# A nanobody against a phosphomannose isomerase cupin domain

The target was the C-terminal cupin domain of a type II phosphomannose isomerase from Flavobacteriaceae.

Target sequence: MIETTFKYESSEKRPWGEYFVIHNTPDYKLKRIHVNPKGKLSYQYHHKRSEAWTIVQGTGSITLDGVEKDFTVGDTVLIPVGTKHRIENKTKQTVVFIEVQTGSYFGEDDIVRIEDDYGRD

Starting nanobody, numbered sequentially like the target: QVQLQESGGGLVQAGGSLRLSCAASGSTDGIFAQGWYRQAPGKQRELVAVIDGGGTRYADSVKGRFTISRDNAKNTVYLQMDSLRPEDTAVYYCNAYASGGVFQIYWGQGTQVTVSS

Folding the sequences together gives this model.
Amino acid sequence: MIETTFKYESSEKRPWGEYFVIHNTPDYKLKRIHVNPKGKLSYQYHHKRSEAWTIVQGTGSITLDGVEKDFTVGDTVLIPVGTKHRIENKTKQTVVFIEVQTGSYFGEDDIVRIEDDYGRD
Amino acid sequence: QVQLQESGGGLVQAGGSLRLSCAASGSTDGIFAQGWYRQAPGKQRELVAVIDGGGTRYADSVKGRFTISRDNAKNTVYLQMDSLRPEDTAVYYCNAYASGGVFQIYWGQGTQVTVSS
């Protein structure tokens, strides 16, 4: 049984895990995001916000504009507006990261989901 | 910290060729991947080609026609574009992926490629 030891404003369960909105303000939106083992978020981008991700637990496989790299605790990734991005947890441990959104609009309707095949040789 | 400068764009007839160059300067030691992307009017930026330590990758729409390569001595990445088509018309951007503390993407200013029919 995992006891939640942090405050949050709202949360949402997804097939890949769960996210928690910690602060939603005019200047920024802050989320804590849990990715279950084998979980994979949609490959997506935004028109009106940038994101910064810091891994706080586990190792996530992060793809930015078609380039994939593993990131672990303490690593920070900058995701400018319009950058296609996804995180996948290929491990047997939960991945947790903190997401800071900045920009002009943080609504969930500013998500453009794409399925993208990388041109692999 | 990383500056990227594209060159080699221009106007070319369908079926022709262009070679784009992307010179990198500044703190280049942390770069682990570089690529070319393009954006046509009214469309989102799309991947064209990427080169890293594991090899090269291409968008399906350009496979067999475009070749990415790197000259380490000149800190320059190239995109050789052959058999050009009008649908290749776009602004072409080079970028670099670097992890010298914070992982981030650096972008050039872009170079216009226009392919006339």

All structures and binding changes here were predicted by computation, not observed in experiments.

## The CDRs around target residues 64–78

The nanobody changes F32Q, Y97V and V102Y were together predicted to weaken binding greatly. In CDR1, F32 had rested against target K69. In CDR3, Y97 had covered target L64 and V67 and hydrogen-bonded to the backbone of target L64 and D65, while V102 lay against target T76 and L78. The mutant could not be placed reliably, so its contacts were unknown.

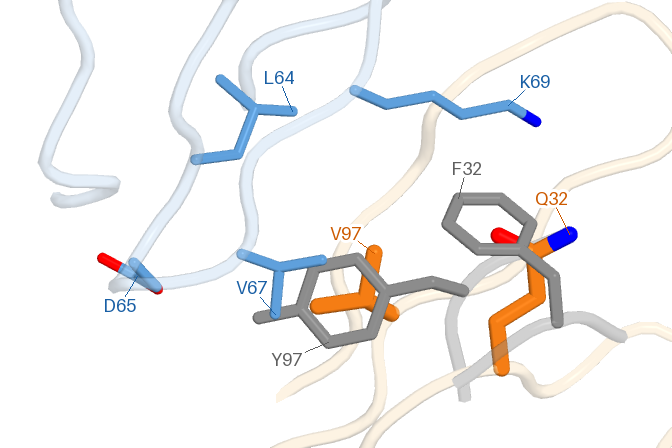
Y97V and F32Q near target L64, D65, V67 and K69, with old side chains gray, new ones orange and target residues blue. Throughout, dashed lines are the polar contacts of just the one model drawn; the text counts only contacts that most of the models share.

A mutant carrying R57P, S99A, V102T and F103D was also predicted to bind far more weakly, again with an uncertain placement. R57 in CDR2 had hydrogen-bonded to the backbone of target G66, and S99 had only grazed target K69. F103 had nestled against target L64, F71 and V77, its backbone pairing with target T76 and L78. Burying an aspartate there would probably be costly.

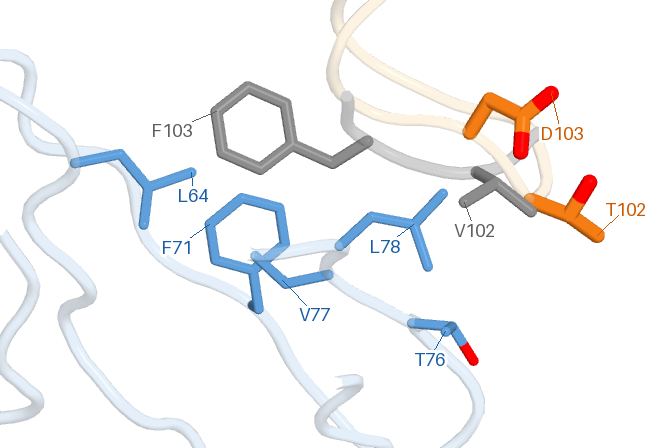
F103D and V102T beside target L64, F71, T76, V77 and L78.

Predicted binding fell steeply with T56S, R57H, A59W and Y97L, and no dependable complex emerged. T56 and A59 had no persistent target contacts, making the loss of the arginine and tyrosine likelier causes.

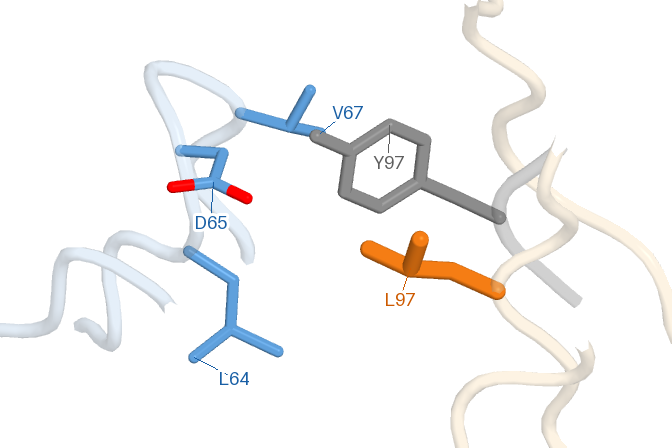
Y97L beside target L64, D65 and V67.

R57Y with G100S was predicted to weaken binding, and left the docking unresolved. G100 had made no stable contact, so suspicion fell on R57 and its bond to target G66.

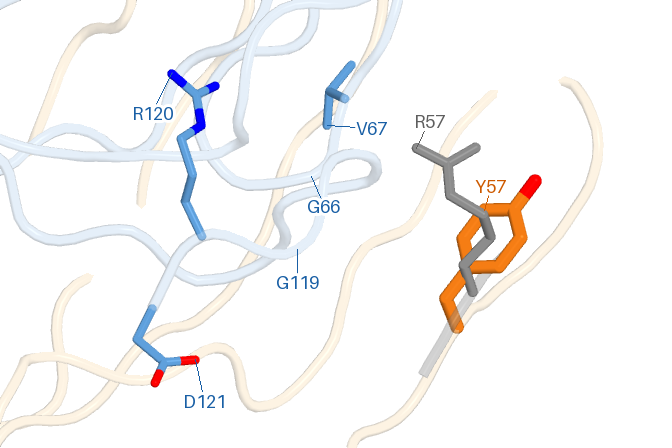
R57Y with target G66, V67, G119, R120 and D121.

Combining R57L, Y97D and I105V gave much weaker predicted binding and no trustworthy structure. Y97 and I105 had both touched target L64. Aspartate would bring charge to that nonpolar patch, close to the acidic target D65, and valine would shorten the reach of position 105.

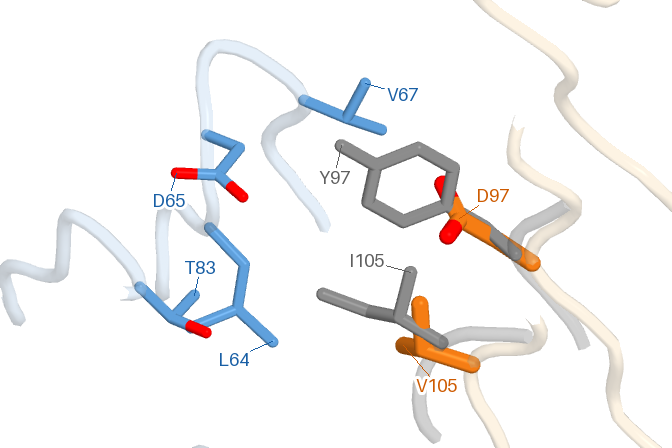
Y97D and I105V overlaid on the parent's pose, near target L64, D65, V67 and T83.

A33V, Y58T, V102L and F103H together were predicted to weaken binding severely. A33 had just brushed target V67, and Y58 had no lasting contact. The more polar histidine may have suited the nonpolar site of F103 poorly, but four changes and an unreliable model left the cause open.

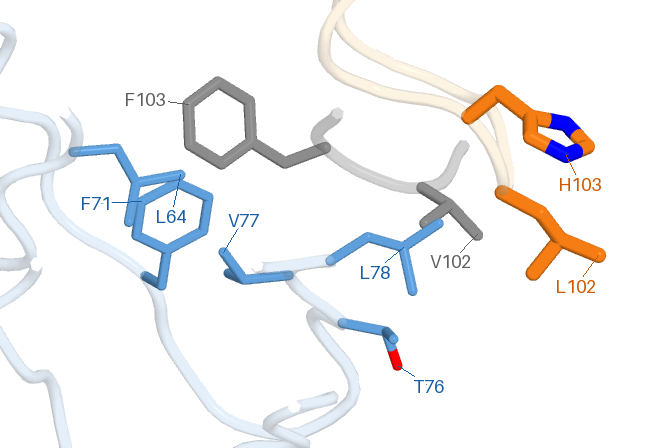
F103H and V102L overlaid on the parent's pose, near target L64, F71, T76, V77 and L78.

## Position 103 and the CDR2 edge

F103L alone was predicted to strengthen binding, and this mutant became the parent sequence. Leucine kept the contacts with target F71 and V77 and the backbone pairing with target T76 and L78, but lost target L64. The contacts did not explain the gain, though a smaller, flexible side chain may have fitted more easily beside the paired strands.

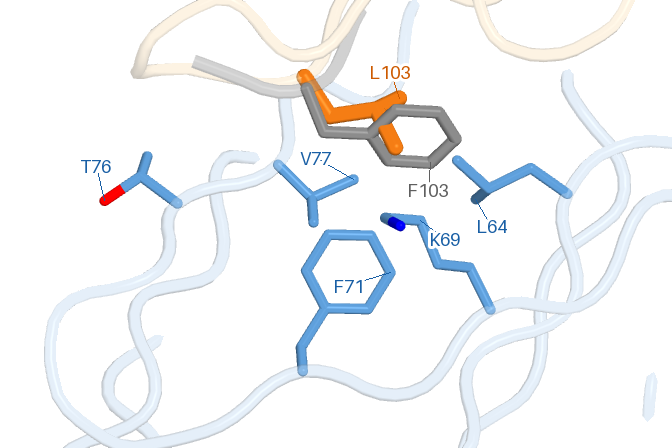
F103L among target L64, K69, F71, T76 and V77.

On its own, R57L was predicted to weaken binding drastically, leaving no credible pose. Leucine has no side-chain donor to replace arginine's hydrogen bond to target G66, which suggested that this bond helped position the nanobody.

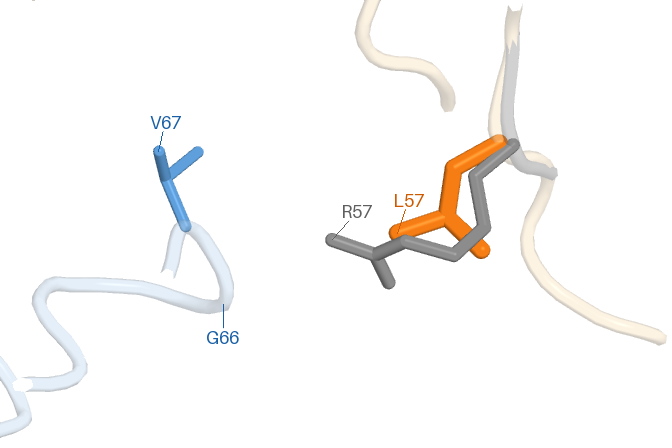
R57L overlaid on the parent's pose, beside target G66 and V67.

The mutant with V50Y, Y97I and Q104I was predicted to bind much less well, and its orientation was uncertain. V50 in CDR2 and Y97 had both leaned on target V67, and Q104 on target L78. Enlarging one neighbour of target V67 while shrinking another may have spoiled the fit.

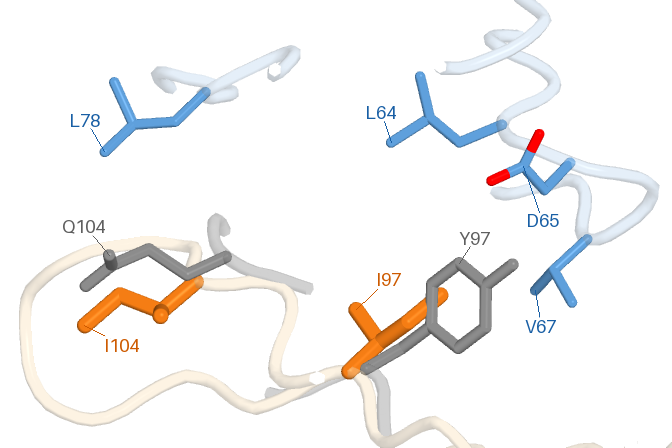
Y97I and Q104I overlaid on the parent's pose, near target L64, D65, V67 and L78.

R57Y, this time alone, was predicted to weaken binding sharply. The bond to target G66 disappeared and the tyrosine found no stable partner. Its hydroxyl can donate a hydrogen bond, but the rigid ring presumably could not position it as arginine's flexible chain positioned its own donors.

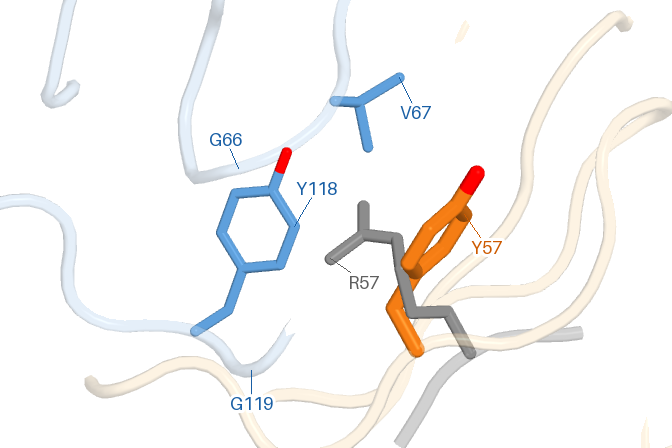
R57Y with target G66, V67, Y118 and G119.

## CDR3 and the target's strand

Y97F with G100S was predicted to strengthen binding and gave the next parent sequence. F97 still covered target L64 and V67 without the tyrosine's hydrogen bonds, so the ring appeared to matter more than the hydroxyl. L103 also gained contact with target L64. S100 made no persistent contact, but the two changes' contributions could not be separated.

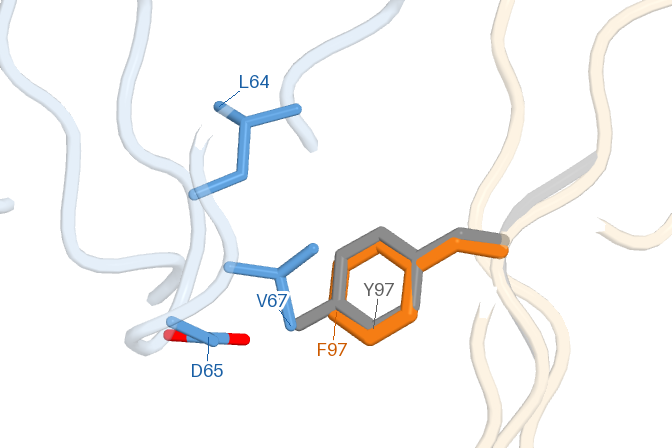
Y97F beside target L64, D65 and V67.

Q104R left predicted binding essentially unchanged and was not kept. Arginine lay against target L78 as glutamine had, probably using the nonpolar stem that both share.

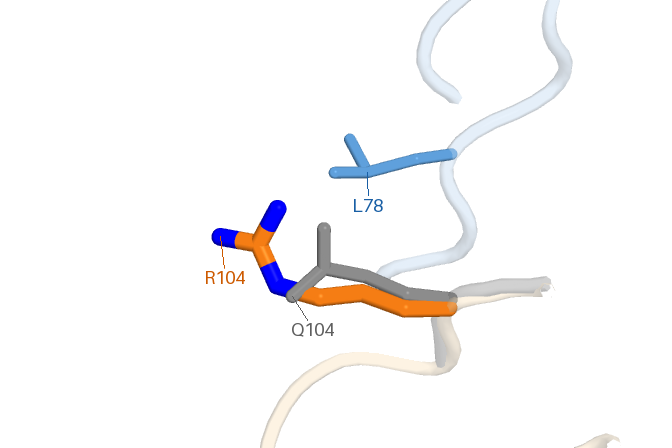
Q104R beside target L78.

Predicted binding dropped heavily with L103F and I105P, and the nanobody docked differently. F103 now touched target L64, V67, K69 and F71, and its backbone pairing with target T76 and L78 was gone. P105 met target L78, whereas I105 had met target L64. Because F103 had allowed the pairing in the starting design, the backbone-constraining proline was the likelier source of the shift.

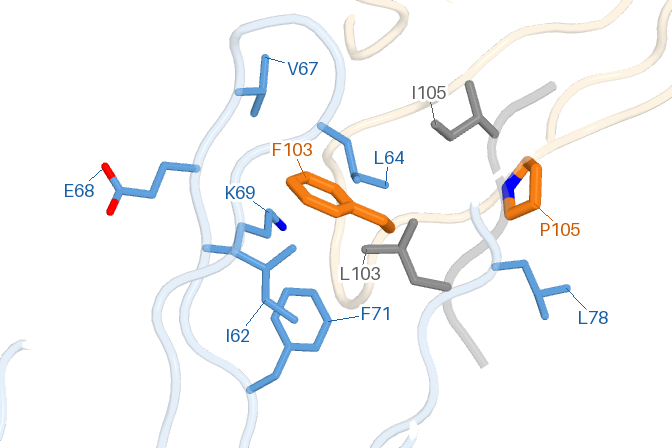
L103F and I105P with target I62, L64, V67, E68, K69, F71 and L78.

D29S, R57K and L103V were jointly predicted to strengthen binding, and all three entered the parent sequence. K57 kept the bond to target G66, consistent with a preference for a long, flexible, positively charged donor. V103 lost target L64 but retained target F71 and V77 and the backbone pairing. Position 29 in CDR1 had no stable contact before or after, and no new contact accounted for the gain.

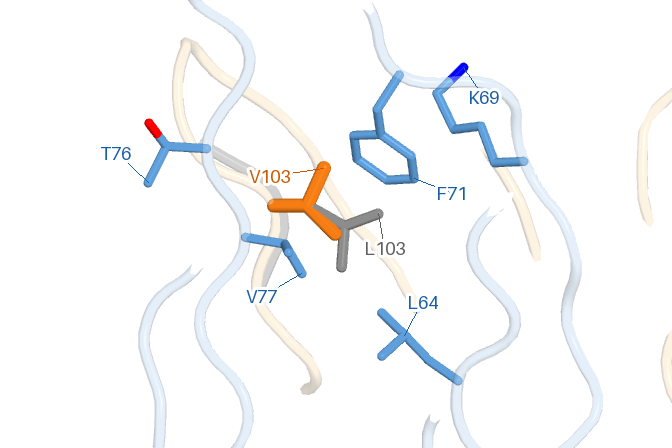
L103V among target L64, K69, F71, T76 and V77.

## CDR3 and its neighbouring loops

A large predicted loss of binding followed F32Y, F97H, V102H and I105Y, and the complex could not be modelled with confidence. All four changes added polar groups where nonpolar side chains had met the target: F32 at target K69, F97 at target L64 and V67, V102 at target T76 and L78, and I105 at target L64.

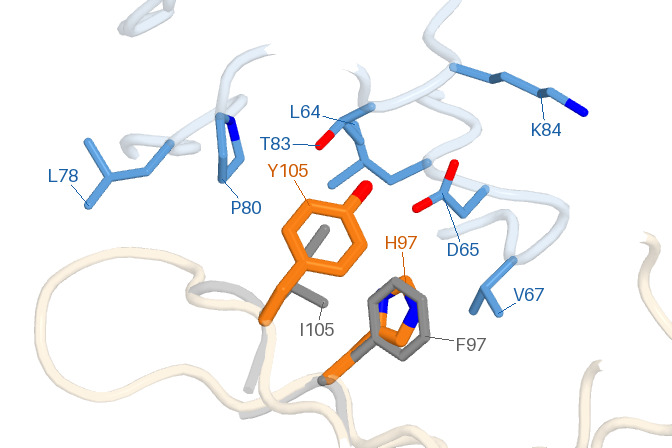
I105Y and F97H with target L64, D65, V67, L78, P80, T83 and K84.

A33F, F97Q, V103I and I105N were likewise predicted to weaken binding greatly, without a reliable placement. The two amides replaced nonpolar cover for target L64, and a ring at position 33 may have crowded target V67, which alanine already touched. The effect of isoleucine beside target F71 and V77 could not be isolated.

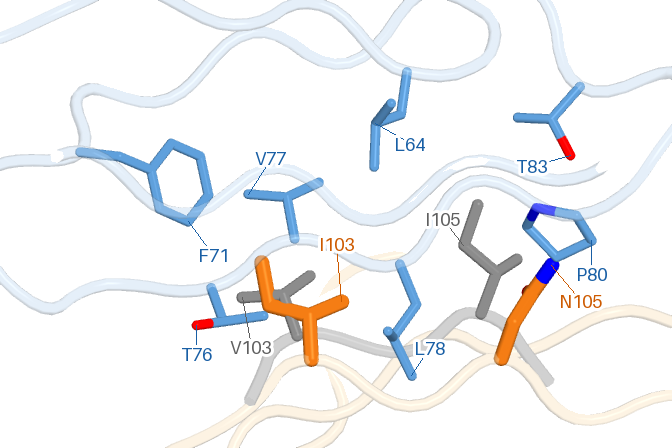
V103I and I105N with target L64, F71, T76, V77, L78, P80 and T83.

The single change F97I was predicted to weaken binding. Isoleucine still touched target V67 but no longer target L64, suggesting that an aromatic ring's reach was needed to span both.

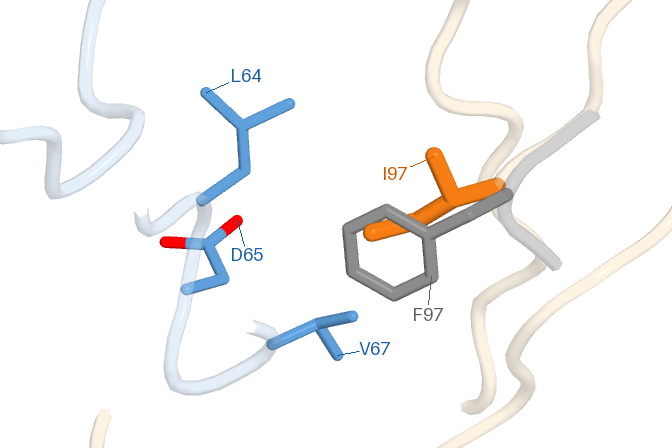
F97I beside target L64, D65 and V67.

G55R, S99F, V103L and Q104R together were predicted to strengthen binding and were retained. Where S99 had no lasting contact, F99 lay against target K69, F71 and D75. L103 regained target L64 and kept its other contacts, R104 stayed on target L78, and R55 in CDR2 found no stable partner. Elsewhere, F32 reached target V67 and G101 formed a backbone hydrogen bond with target T76. The added packing at position 99 was a plausible contributor, though it was never tested alone.

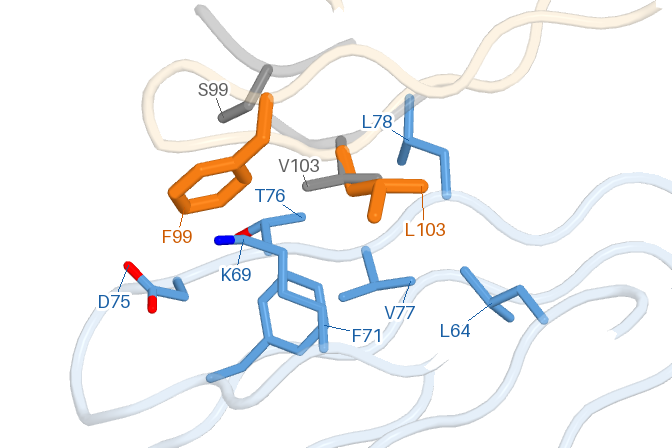
V103L and S99F with target L64, K69, F71, D75, T76, V77 and L78.

## The interface as a whole

That mutant was the best design overall, with a confidently modelled interface and far stronger predicted binding than the start. It carried D29S, G55R, R57K, Y97F, S99F, G100S, F103L and Q104R.

Final sequence: QVQLQESGGGLVQAGGSLRLSCAASGSTSGIFAQGWYRQAPGKQRELVAVIDGGRTKYADSVKGRFTISRDNAKNTVYLQMDSLRPEDTAVYYCNAFAFSGVLRIYWGQGTQVTVSS

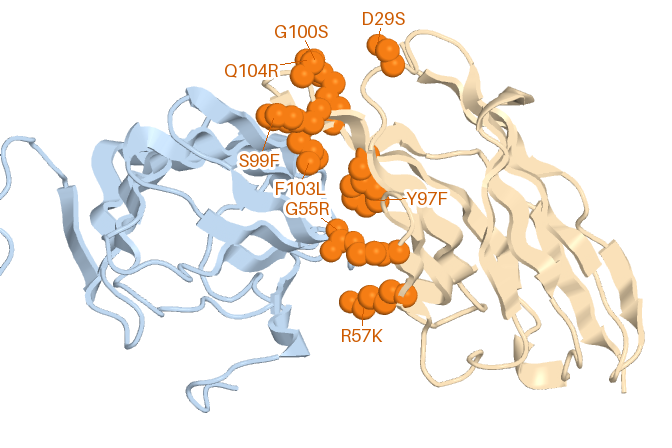
The final complex, with the target pale blue, the nanobody pale orange and side chains differing from the start as orange spheres.

The predictions favored a CDR3 that paired its backbone with target T76 and L78 while covering target L64, V67, F71 and V77 with nonpolar side chains. On the nanobody, that meant an aromatic ring at 97, leucine or valine at 103 and, less certainly, phenylalanine at 99. F32, A33, V50, V102 and I105 completed the packing, and position 104 accepted glutamine or arginine.

At the polar edge, framework Y37 and Q44 hydrogen-bonded to target D65 and Y45 respectively, and framework R45 formed a salt bridge with target D65. None of the three was varied. Position 57 favored arginine or lysine, although its bond to target G66 was not among the final model's contacts.

The clearest changes to avoid were leucine or tyrosine at 57 and isoleucine at 97. Polar or charged replacements on the nonpolar patch and proline at 105 were also disfavored, though only in combination with other changes.